# Side-chain requirements for a nanobody against an excisionase family protein

The target, an excisionase family DNA-binding protein from Promicromonosporaceae, possibly a single domain: MNTRTSTPNSNKSVPSGNLISLTEAAQNLSVSVKTIRRRIADGTVRAYRVGRLIRIDADELRTALLIRIPGAR

The starting binder, a 126-residue nanobody: DVQLVESGGGLVQAGGSLRLSCAASGFTFSDYIMYWGRQAPGKGREWVSGISAGGTRTAYASSVKGRFTISRDNAKNTLYLQMNNLKPEDTALYYCVKWEILPTPNGGDDEYKEYWGQGTQVTVSS

Computed backbone of the complex, before any changes:
Amino acid sequence: MNTRTSTPNSNKSVPSGNLISLTEAAQNLSVSVKTIRRRIADGTVRAYRVGRLIRIDADELRTALLIRIPGAR
Amino acid sequence: DVQLVESGGGLVQAGGSLRLSCAASGFTFSDYIMYWGRQAPGKGREWVSGISAGGTRTAYASSVKGRFTISRDNAKNTLYLQMNNLKPEDTALYYCVKWEILPTPNGGDDEYKEYWGQGTQVTVSS
């Protein structure tokens, strides 16, 4: 139920990077795990189901949380 | 305790529209991701659409994108699904789902939990 599925002729929503835990995600960005949980709840970070566990695509995490400062280019 | 009560289902002709509602209680509705799921006869449960806690981010299954719109009213603790251009393959029992992260102590590996309502039947005739 909780895993996104794609068909060969539909959108490319499958993860392309390494799937990491929330703890690994927090460590990689030097933030708390609570921050990662909040970003999942508000939709900033997409979560994937692997069994009963939650995983994050490492590449999607970088893209989602590295926000360009407006006007700085 | 978590209560999710769906309504708005019914019988509709192909091409028609329905609006589903889910009244939520027993938790702080605005803190949680919500989903609509469905189960067609003889098939497994299918994720249909999800919405972030604040309502600013949405996602849709490819089979319904462009036809269905998920929304929420956090002041009324209500989740909605507007379904347009309905097709016979949309016939299913539709469920409101609360999704939450179950934090693990001591930096363990977090799990998730889903709470499912009883569902509301949508039947689309050809």

Residues are numbered sequentially along each chain, not by an antibody convention. The site combines a helical surface of the target (Leu22, Thr23, Arg37 and Ile40 to Asp42) with a strand-and-loop segment from Arg49 to Arg55. Initially, the nanobody's CDR3 lies along this segment and reaches the helices, CDR1 and CDR2 meet the target between Ile40 and Gly43, and the framework touches Arg4.

All structures and binding outcomes described here come from computation, not measurement. Each candidate is compared with the template, the best design up to that point.

## 1. Ile101Trp and Asp110Asn

Both replacements fall in CDR3. Ile101 packs against target Arg37, Ile40 and Ile54, while Asp110 touches Leu22, forms a salt bridge with Arg37 and shares a backbone hydrogen bond with Ile54.

The candidate is a far poorer predicted binder and is discarded. It yields no reliable pose. Tryptophan may crowd the site, or neutral asparagine may forfeit an important charge pair; the effects cannot be separated.

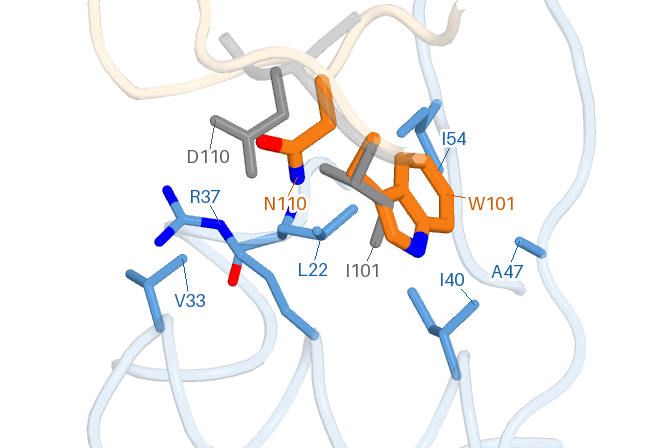
Ile101Trp and Asp110Asn laid onto the template's pose near target Leu22, Arg37, Ile40 and Ile54, with old side chains gray, new ones orange and target residues blue. The close-ups each come from a single predicted structure, whose polar contacts are dashed; the discussion ignores those that don't recur across predictions.

## 2. Asn106Asp

Asn106, in CDR3, has no stable contact with the target.

The replacement is superior by the score, and this candidate becomes the template. Asp106 makes no stable contact either, but the pose shifts: binder Ile101 gains target Leu22, while Trp99 loses Ile40 and Gly108 loses its hydrogen bond to Thr23. These changes do not clearly explain the gain, although added negative charge may suit an arginine-rich site.

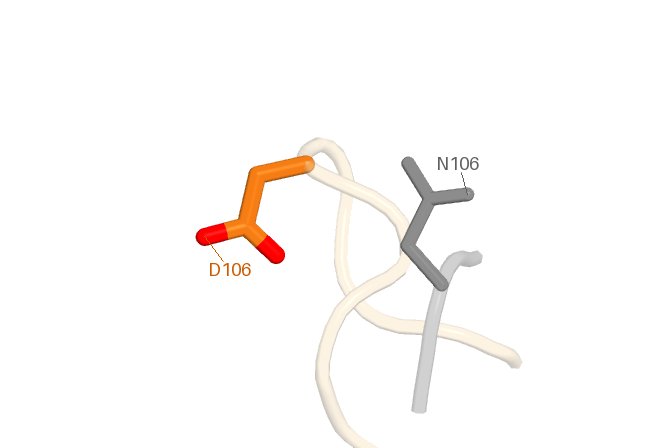
Asn106Asp, with the old binder laid onto the new pose and no target residue close enough to draw.

## 3. Trp99Phe and Glu111Arg

In the template's CDR3, Trp99 packs against target Ile54, and Glu111 against Arg52.

Together the replacements give a poorer predicted binder, and neither is kept. In a shifted pose, Phe99 only grazes Ile54, Arg111 still lies against Arg52, and binder Tyr112 gains a hydrogen bond to the Gly51 backbone. The smaller ring probably covers less hydrophobic surface, and the adjacent arginines may repel each other.

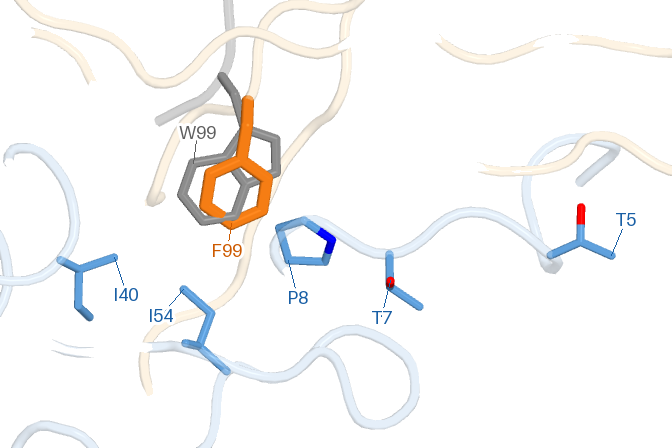
Trp99Phe beside target Thr5, Thr7, Pro8, Ile40 and Ile54.

## 4. Trp99Phe and Glu111His

Phenylalanine again replaces the tryptophan on target Ile54, now with histidine replacing the glutamate beside Arg52.

By the score this candidate is inferior, so the template stands. His111 packs against Arg52 and Leu53, and hydrogen bonds appear from binder Gly107 to Thr23 and from Tyr112 to Gly51. Phe99, however, has no stable contact. Weakened packing at position 99 is common to both phenylalanine candidates and is a plausible, though unisolated, cause.

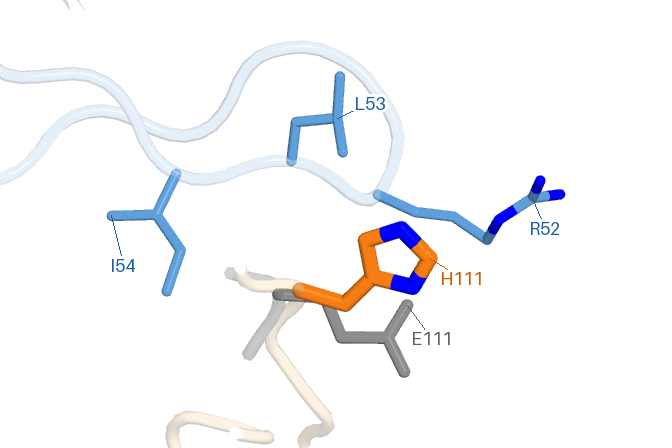
Glu111His beside target Arg52, Leu53 and Ile54.

## 5. Trp99Leu and Asp110Thr

These replacements affect binder Trp99, which rests on target Ile54, and Asp110, which contacts Leu22, Arg37 and the Ile54 backbone.

A far poorer predicted binder results, and it is set aside. No pose can be assigned with confidence. Leucine offers less surface than tryptophan and threonine cannot form a salt bridge, so either could be responsible.

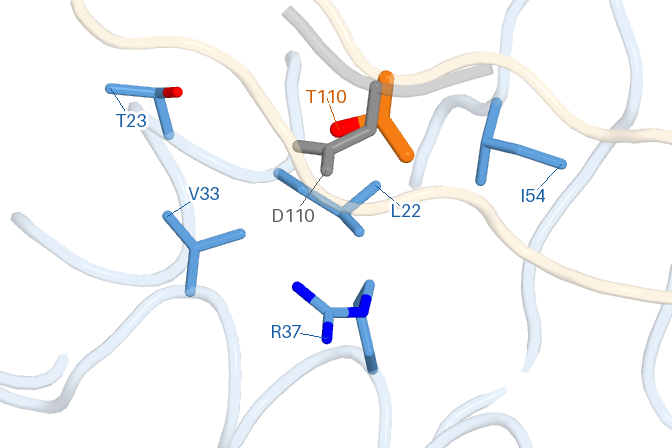
Asp110Thr among target Leu22, Thr23, Val33, Arg37 and Ile54.

## 6. Arg57Pro and Gly108Asn

Arg57 in CDR2 packs against target Gly43, and Gly108 in CDR3 brushes Thr23.

The pair makes a better predicted binder, and both replacements enter the template. Pro57 still packs against Gly43 and Asn108 only brushes Thr23, so the contacts offer little explanation. Both replacements restrict backbone freedom, and one removes a positive charge facing a basic target; either effect might help.

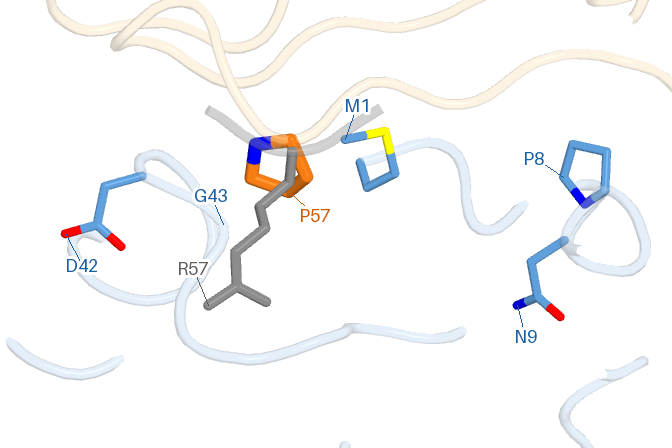
Arg57Pro near target Pro8, Asn9, Asp42 and Gly43.

## 7. Asp109Leu

Asp109, in CDR3, packs against target Leu53 and forms a salt bridge with Arg55.

This single replacement is far inferior by the score and is rejected. The candidate has no dependable pose. Leucine might seem a natural partner for Leu53, but it cannot pair with Arg55, which suggests that the carboxylate matters more here than hydrophobic packing.

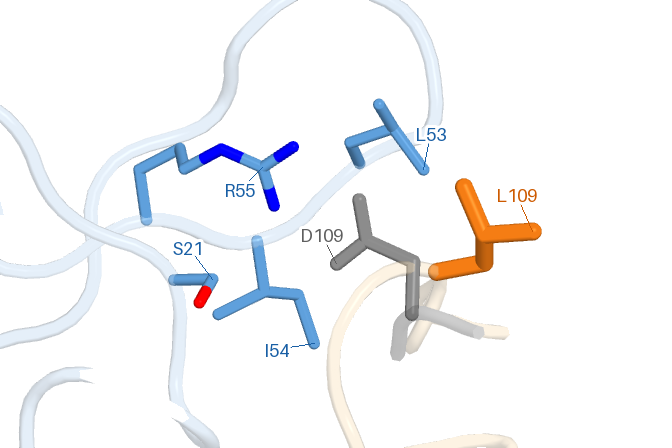
Asp109Leu beside target Ser21, Leu53, Ile54 and Arg55.

## 8. Thr58Val

Thr58, in CDR2, makes no lasting target contact.

The candidate is comparable by the score, and threonine stays. Val58 also lacks stable contacts, as might be expected from a similarly shaped residue outside the interface. Elsewhere, binder Tyr112 loses a hydrogen bond to target Arg52 without evident cost.

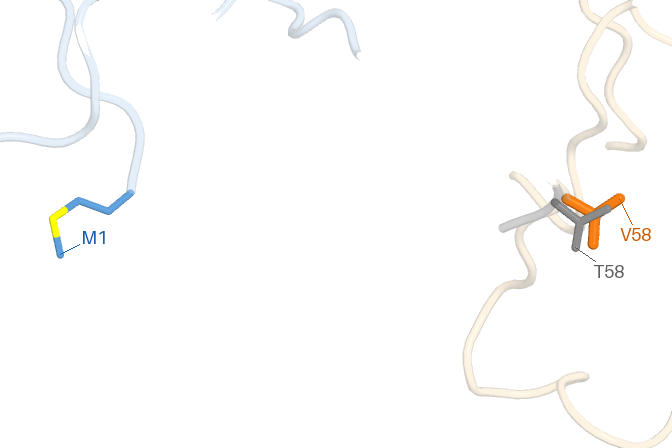
Thr58Val, with target Met1 nearby.

## 9. Glu111Tyr and Tyr112Trp

In this template, CDR3 Glu111 packs against target Arg52 and forms a salt bridge with it. Tyr112 packs against Arg49, Arg52 and Ile54, and its backbone hydrogen-bonds to Arg52.

The candidate is a better predicted binder and takes over as the template. Tyr111 gives up the salt bridge but still packs against Arg52. Trp112 keeps all three packing partners and the backbone pairing with Arg52, and hydrogen-bonds to the Gly51 backbone. Elsewhere, binder Trp47 gains Arg4 and Pro103 loses its packing against Arg37. Broad aromatic faces often sit well against arginine, which may explain the gain, though neither replacement can be credited alone.

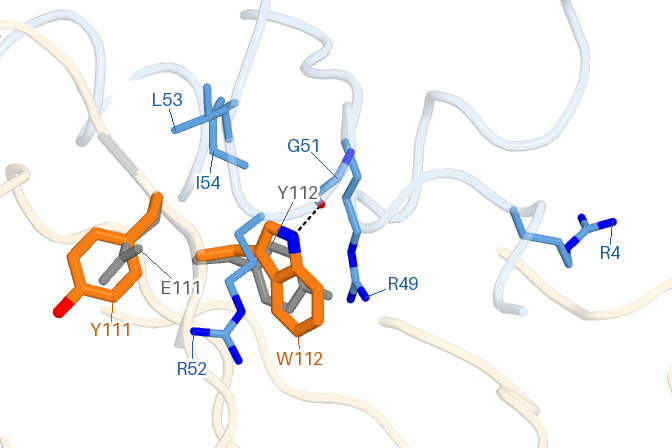
Glu111Tyr and Tyr112Trp among target Arg49, Gly51, Arg52, Leu53 and Ile54.

## 10. Gly54Arg and Thr56Ser

In CDR2, binder Gly54 has no stable contact, and Thr56 lightly touches target Asp42.

Predicted binding is essentially unchanged, and the template is retained. Arg54 packs against Asp42 and hydrogen-bonds to its backbone and to Thr44, while Ser56 remains marginal. Polar contacts at the rim may merely replace bonds to water.

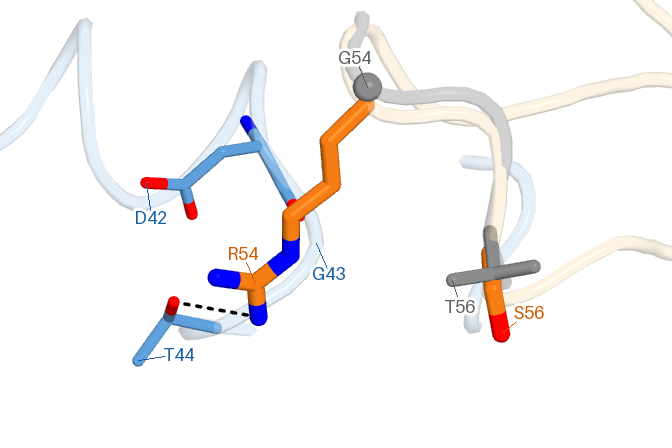
Gly54Arg and Thr56Ser beside target Asp42, Gly43 and Thr44.

## 11. Pro103Glu and Trp112Phe

CDR3 Pro103 grazes target Arg37. Trp112 packs against Arg49, Arg52 and Ile54 and hydrogen-bonds to the backbones of Gly51 and Arg52.

The score places this candidate far below the template, which remains in place. Glu103 only grazes Arg37, forming no salt bridge. Phe112 keeps the packing and the bond to Arg52 but, lacking a side-chain donor, loses the bond to Gly51. That loss may matter, as may the greater flexibility of a loop without its proline.

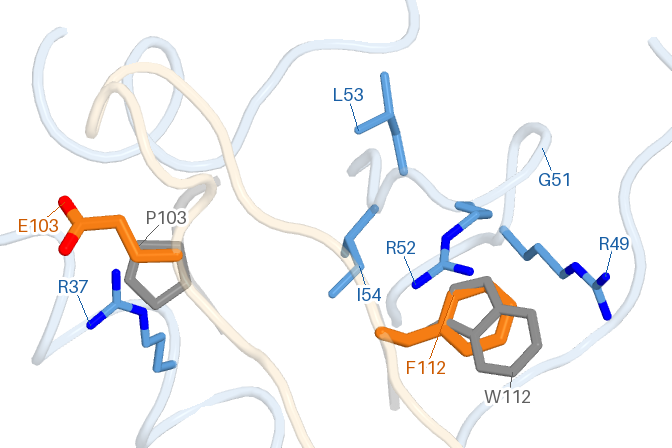
Pro103Glu and Trp112Phe with target Arg37, Arg49, Gly51, Arg52 and Ile54.

## 12. Tyr35Phe and Ala59Ser

Tyr35 in CDR1 has no stable target contact, whereas Ala59 in CDR2 packs against target Pro8.

The candidate is neither a better nor a poorer predicted binder, and is not adopted. Phe35 packs against Ser6, and Ser59 keeps Pro8. Removing one hydroxyl and adding another appears to matter little beside the target's N-terminal loop.

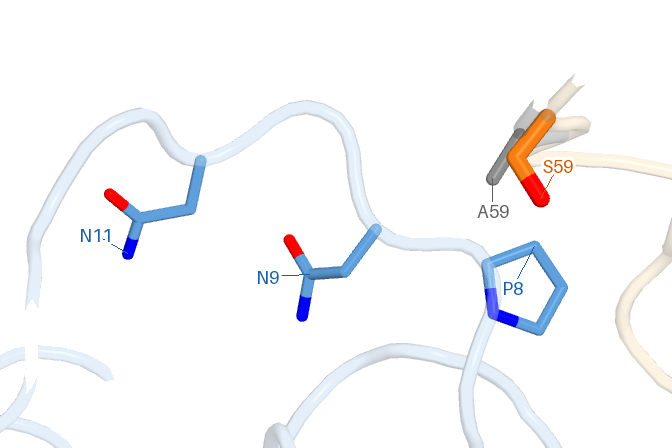
Ala59Ser near target Pro8, Asn9 and Asn11.

## 13. Ile33Leu and Asp109Gln

Ile33 in CDR1 packs against target Pro8, Ile40 and Ala41. Asp109 touches Leu53 and pairs with Arg55.

This combination is far inferior by the score and is dropped. Leu33 only skims Thr7 and Ala41. Gln109 keeps Leu53, which binder Tyr111 now also touches, but offers Arg55 a neutral hydrogen bond in place of a salt bridge. Both the altered branching at 33 and the lost charge at 109 could contribute.

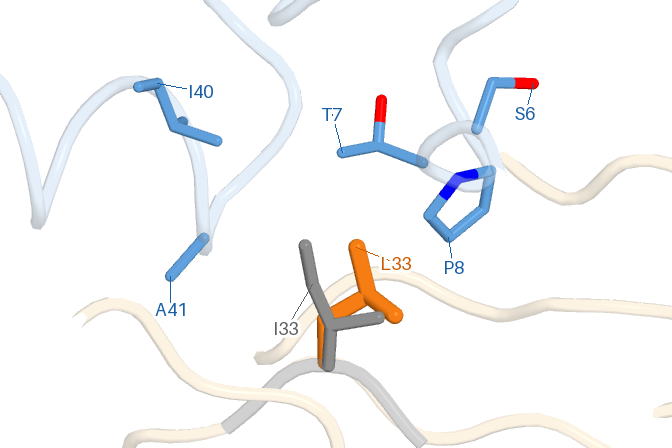
Ile33Leu beside target Thr7, Pro8, Ile40 and Ala41.

## 14. Lys113Asp

Lys113, in CDR3, does not steadily engage the target.

Reversing its charge leaves the candidate level by the score, so lysine is kept. Asp113 has no stable contact either, and packing lapses between binder Trp47 and target Arg4, Ala59 and Pro8, and Asp109 and Leu53. Extra negative charge is apparently not useful at every position.

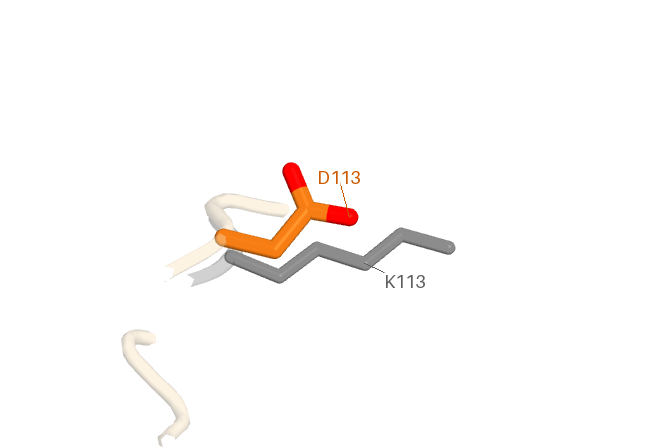
Lys113Asp, with no target residue near enough to be drawn.

## 15. Ile33Thr

Here binder Ile33, which rests against target Pro8, Ile40 and Ala41, is replaced alone.

The result is a far poorer predicted binder, and isoleucine stays. The pose shifts, Thr33 hydrogen-bonds to the backbones of Ala41 and Gly43, and binder Ala59 loses Pro8. The new bonds seemingly cannot make up for the lost nonpolar packing. Since leucine also loses that packing, the position probably depends on shape as well as hydrophobicity.

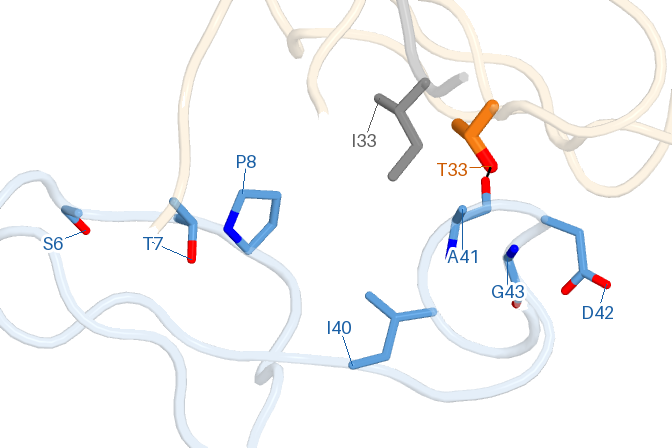
Ile33Thr among target Pro8, Ile40, Ala41, Asp42 and Gly43.

## 16. Thr104Pro and Gly107Arg

In CDR3, Thr104 makes slight contact with target Leu53, and Gly107 with Thr23.

By the score the candidate is far inferior, and it goes no further. Neither new residue holds a stable contact; binder Pro103 regains Arg37, and Trp47 loses Arg4. Such small changes hardly explain the decline, which may instead reflect a strained loop or positive charge near the target's arginines.

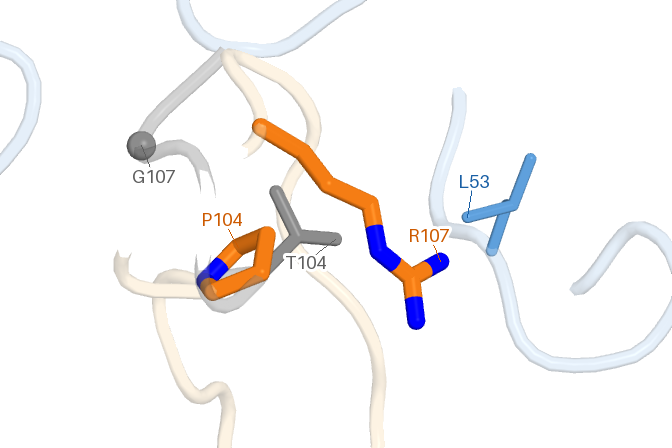
Thr104Pro and Gly107Arg, with target Leu53 nearby.

## 17. Asp109Tyr and Asp110Phe

Binder Asp109 contacts target Leu53 and Arg55, and Asp110 contacts Leu22, Arg37 and the Ile54 backbone.

With both made aromatic, the candidate is a far poorer predicted binder and leaves the template unchanged. No credible pose emerges. Removing both salt bridges while adding two bulky rings probably prevents CDR3 from seating.

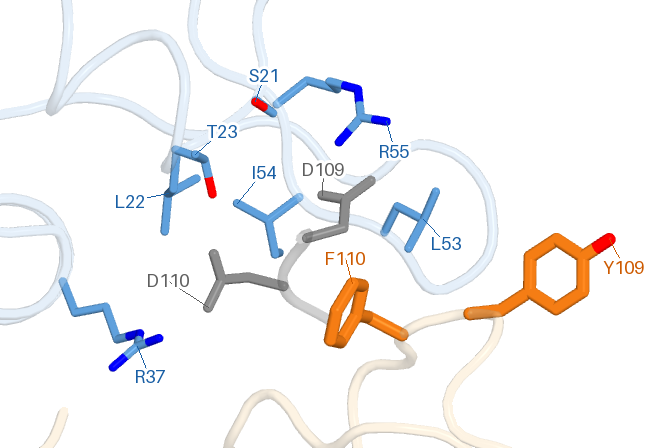
Asp109Tyr and Asp110Phe laid onto the template's pose near target Leu22, Arg37, Leu53, Ile54 and Arg55.

## The resulting design and what the target favors

The best design overall is candidate 9: DVQLVESGGGLVQAGGSLRLSCAASGFTFSDYIMYWGRQAPGKGREWVSGISAGGTPTAYASSVKGRFTISRDNAKNTLYLQMNNLKPEDTALYYCVKWEILPTPDGNDDYWKEYWGQGTQVTVSS

It carries Arg57Pro, Asn106Asp, Gly108Asn, Glu111Tyr and Tyr112Trp, and is a far better predicted binder than the starting nanobody, although its modelled interface is only moderately confident. In this model, binder Asn108 makes a backbone hydrogen bond to target Thr23, and Glu114 forms a salt bridge with Arg49.

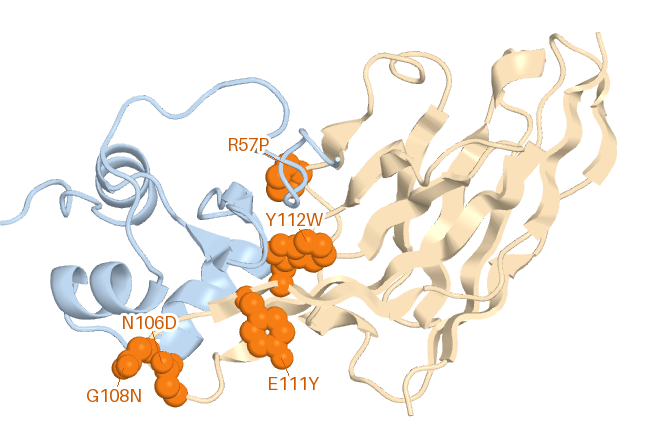
The whole final complex, with the target pale blue, the binder pale orange and side chains that differ from the start as orange spheres.

The predictions favor aspartates at binder positions 109 and 110, facing target Arg55 and Arg37. They also favor hydrophobic packing: Ile33 against Pro8, Ile40 and Ala41, Ile101 against Leu22, Ile40 and Ile54, and Trp99 against Ile54. The evidence is most direct for Asp109 and Ile33, since positions 99, 101 and 110 are only ever replaced alongside another.

Around target Arg49 and Arg52, the favored combination is tyrosine at 111 and tryptophan at 112, the latter donating a hydrogen bond to the Gly51 backbone. Aspartate is preferred at 106, and Pro57 and Asn108 are favored as a pair, for reasons the contacts leave open.

The predictions argue against neutralizing Asp109 or Asp110, shrinking Trp99, reshaping Ile33 or trading its packing for hydrogen bonds. They also counsel caution with new arginines or altered prolines in CDR3. The replacements tried at binder positions 35, 54, 56, 58, 59 and 113 are tolerated but bring no predicted gain.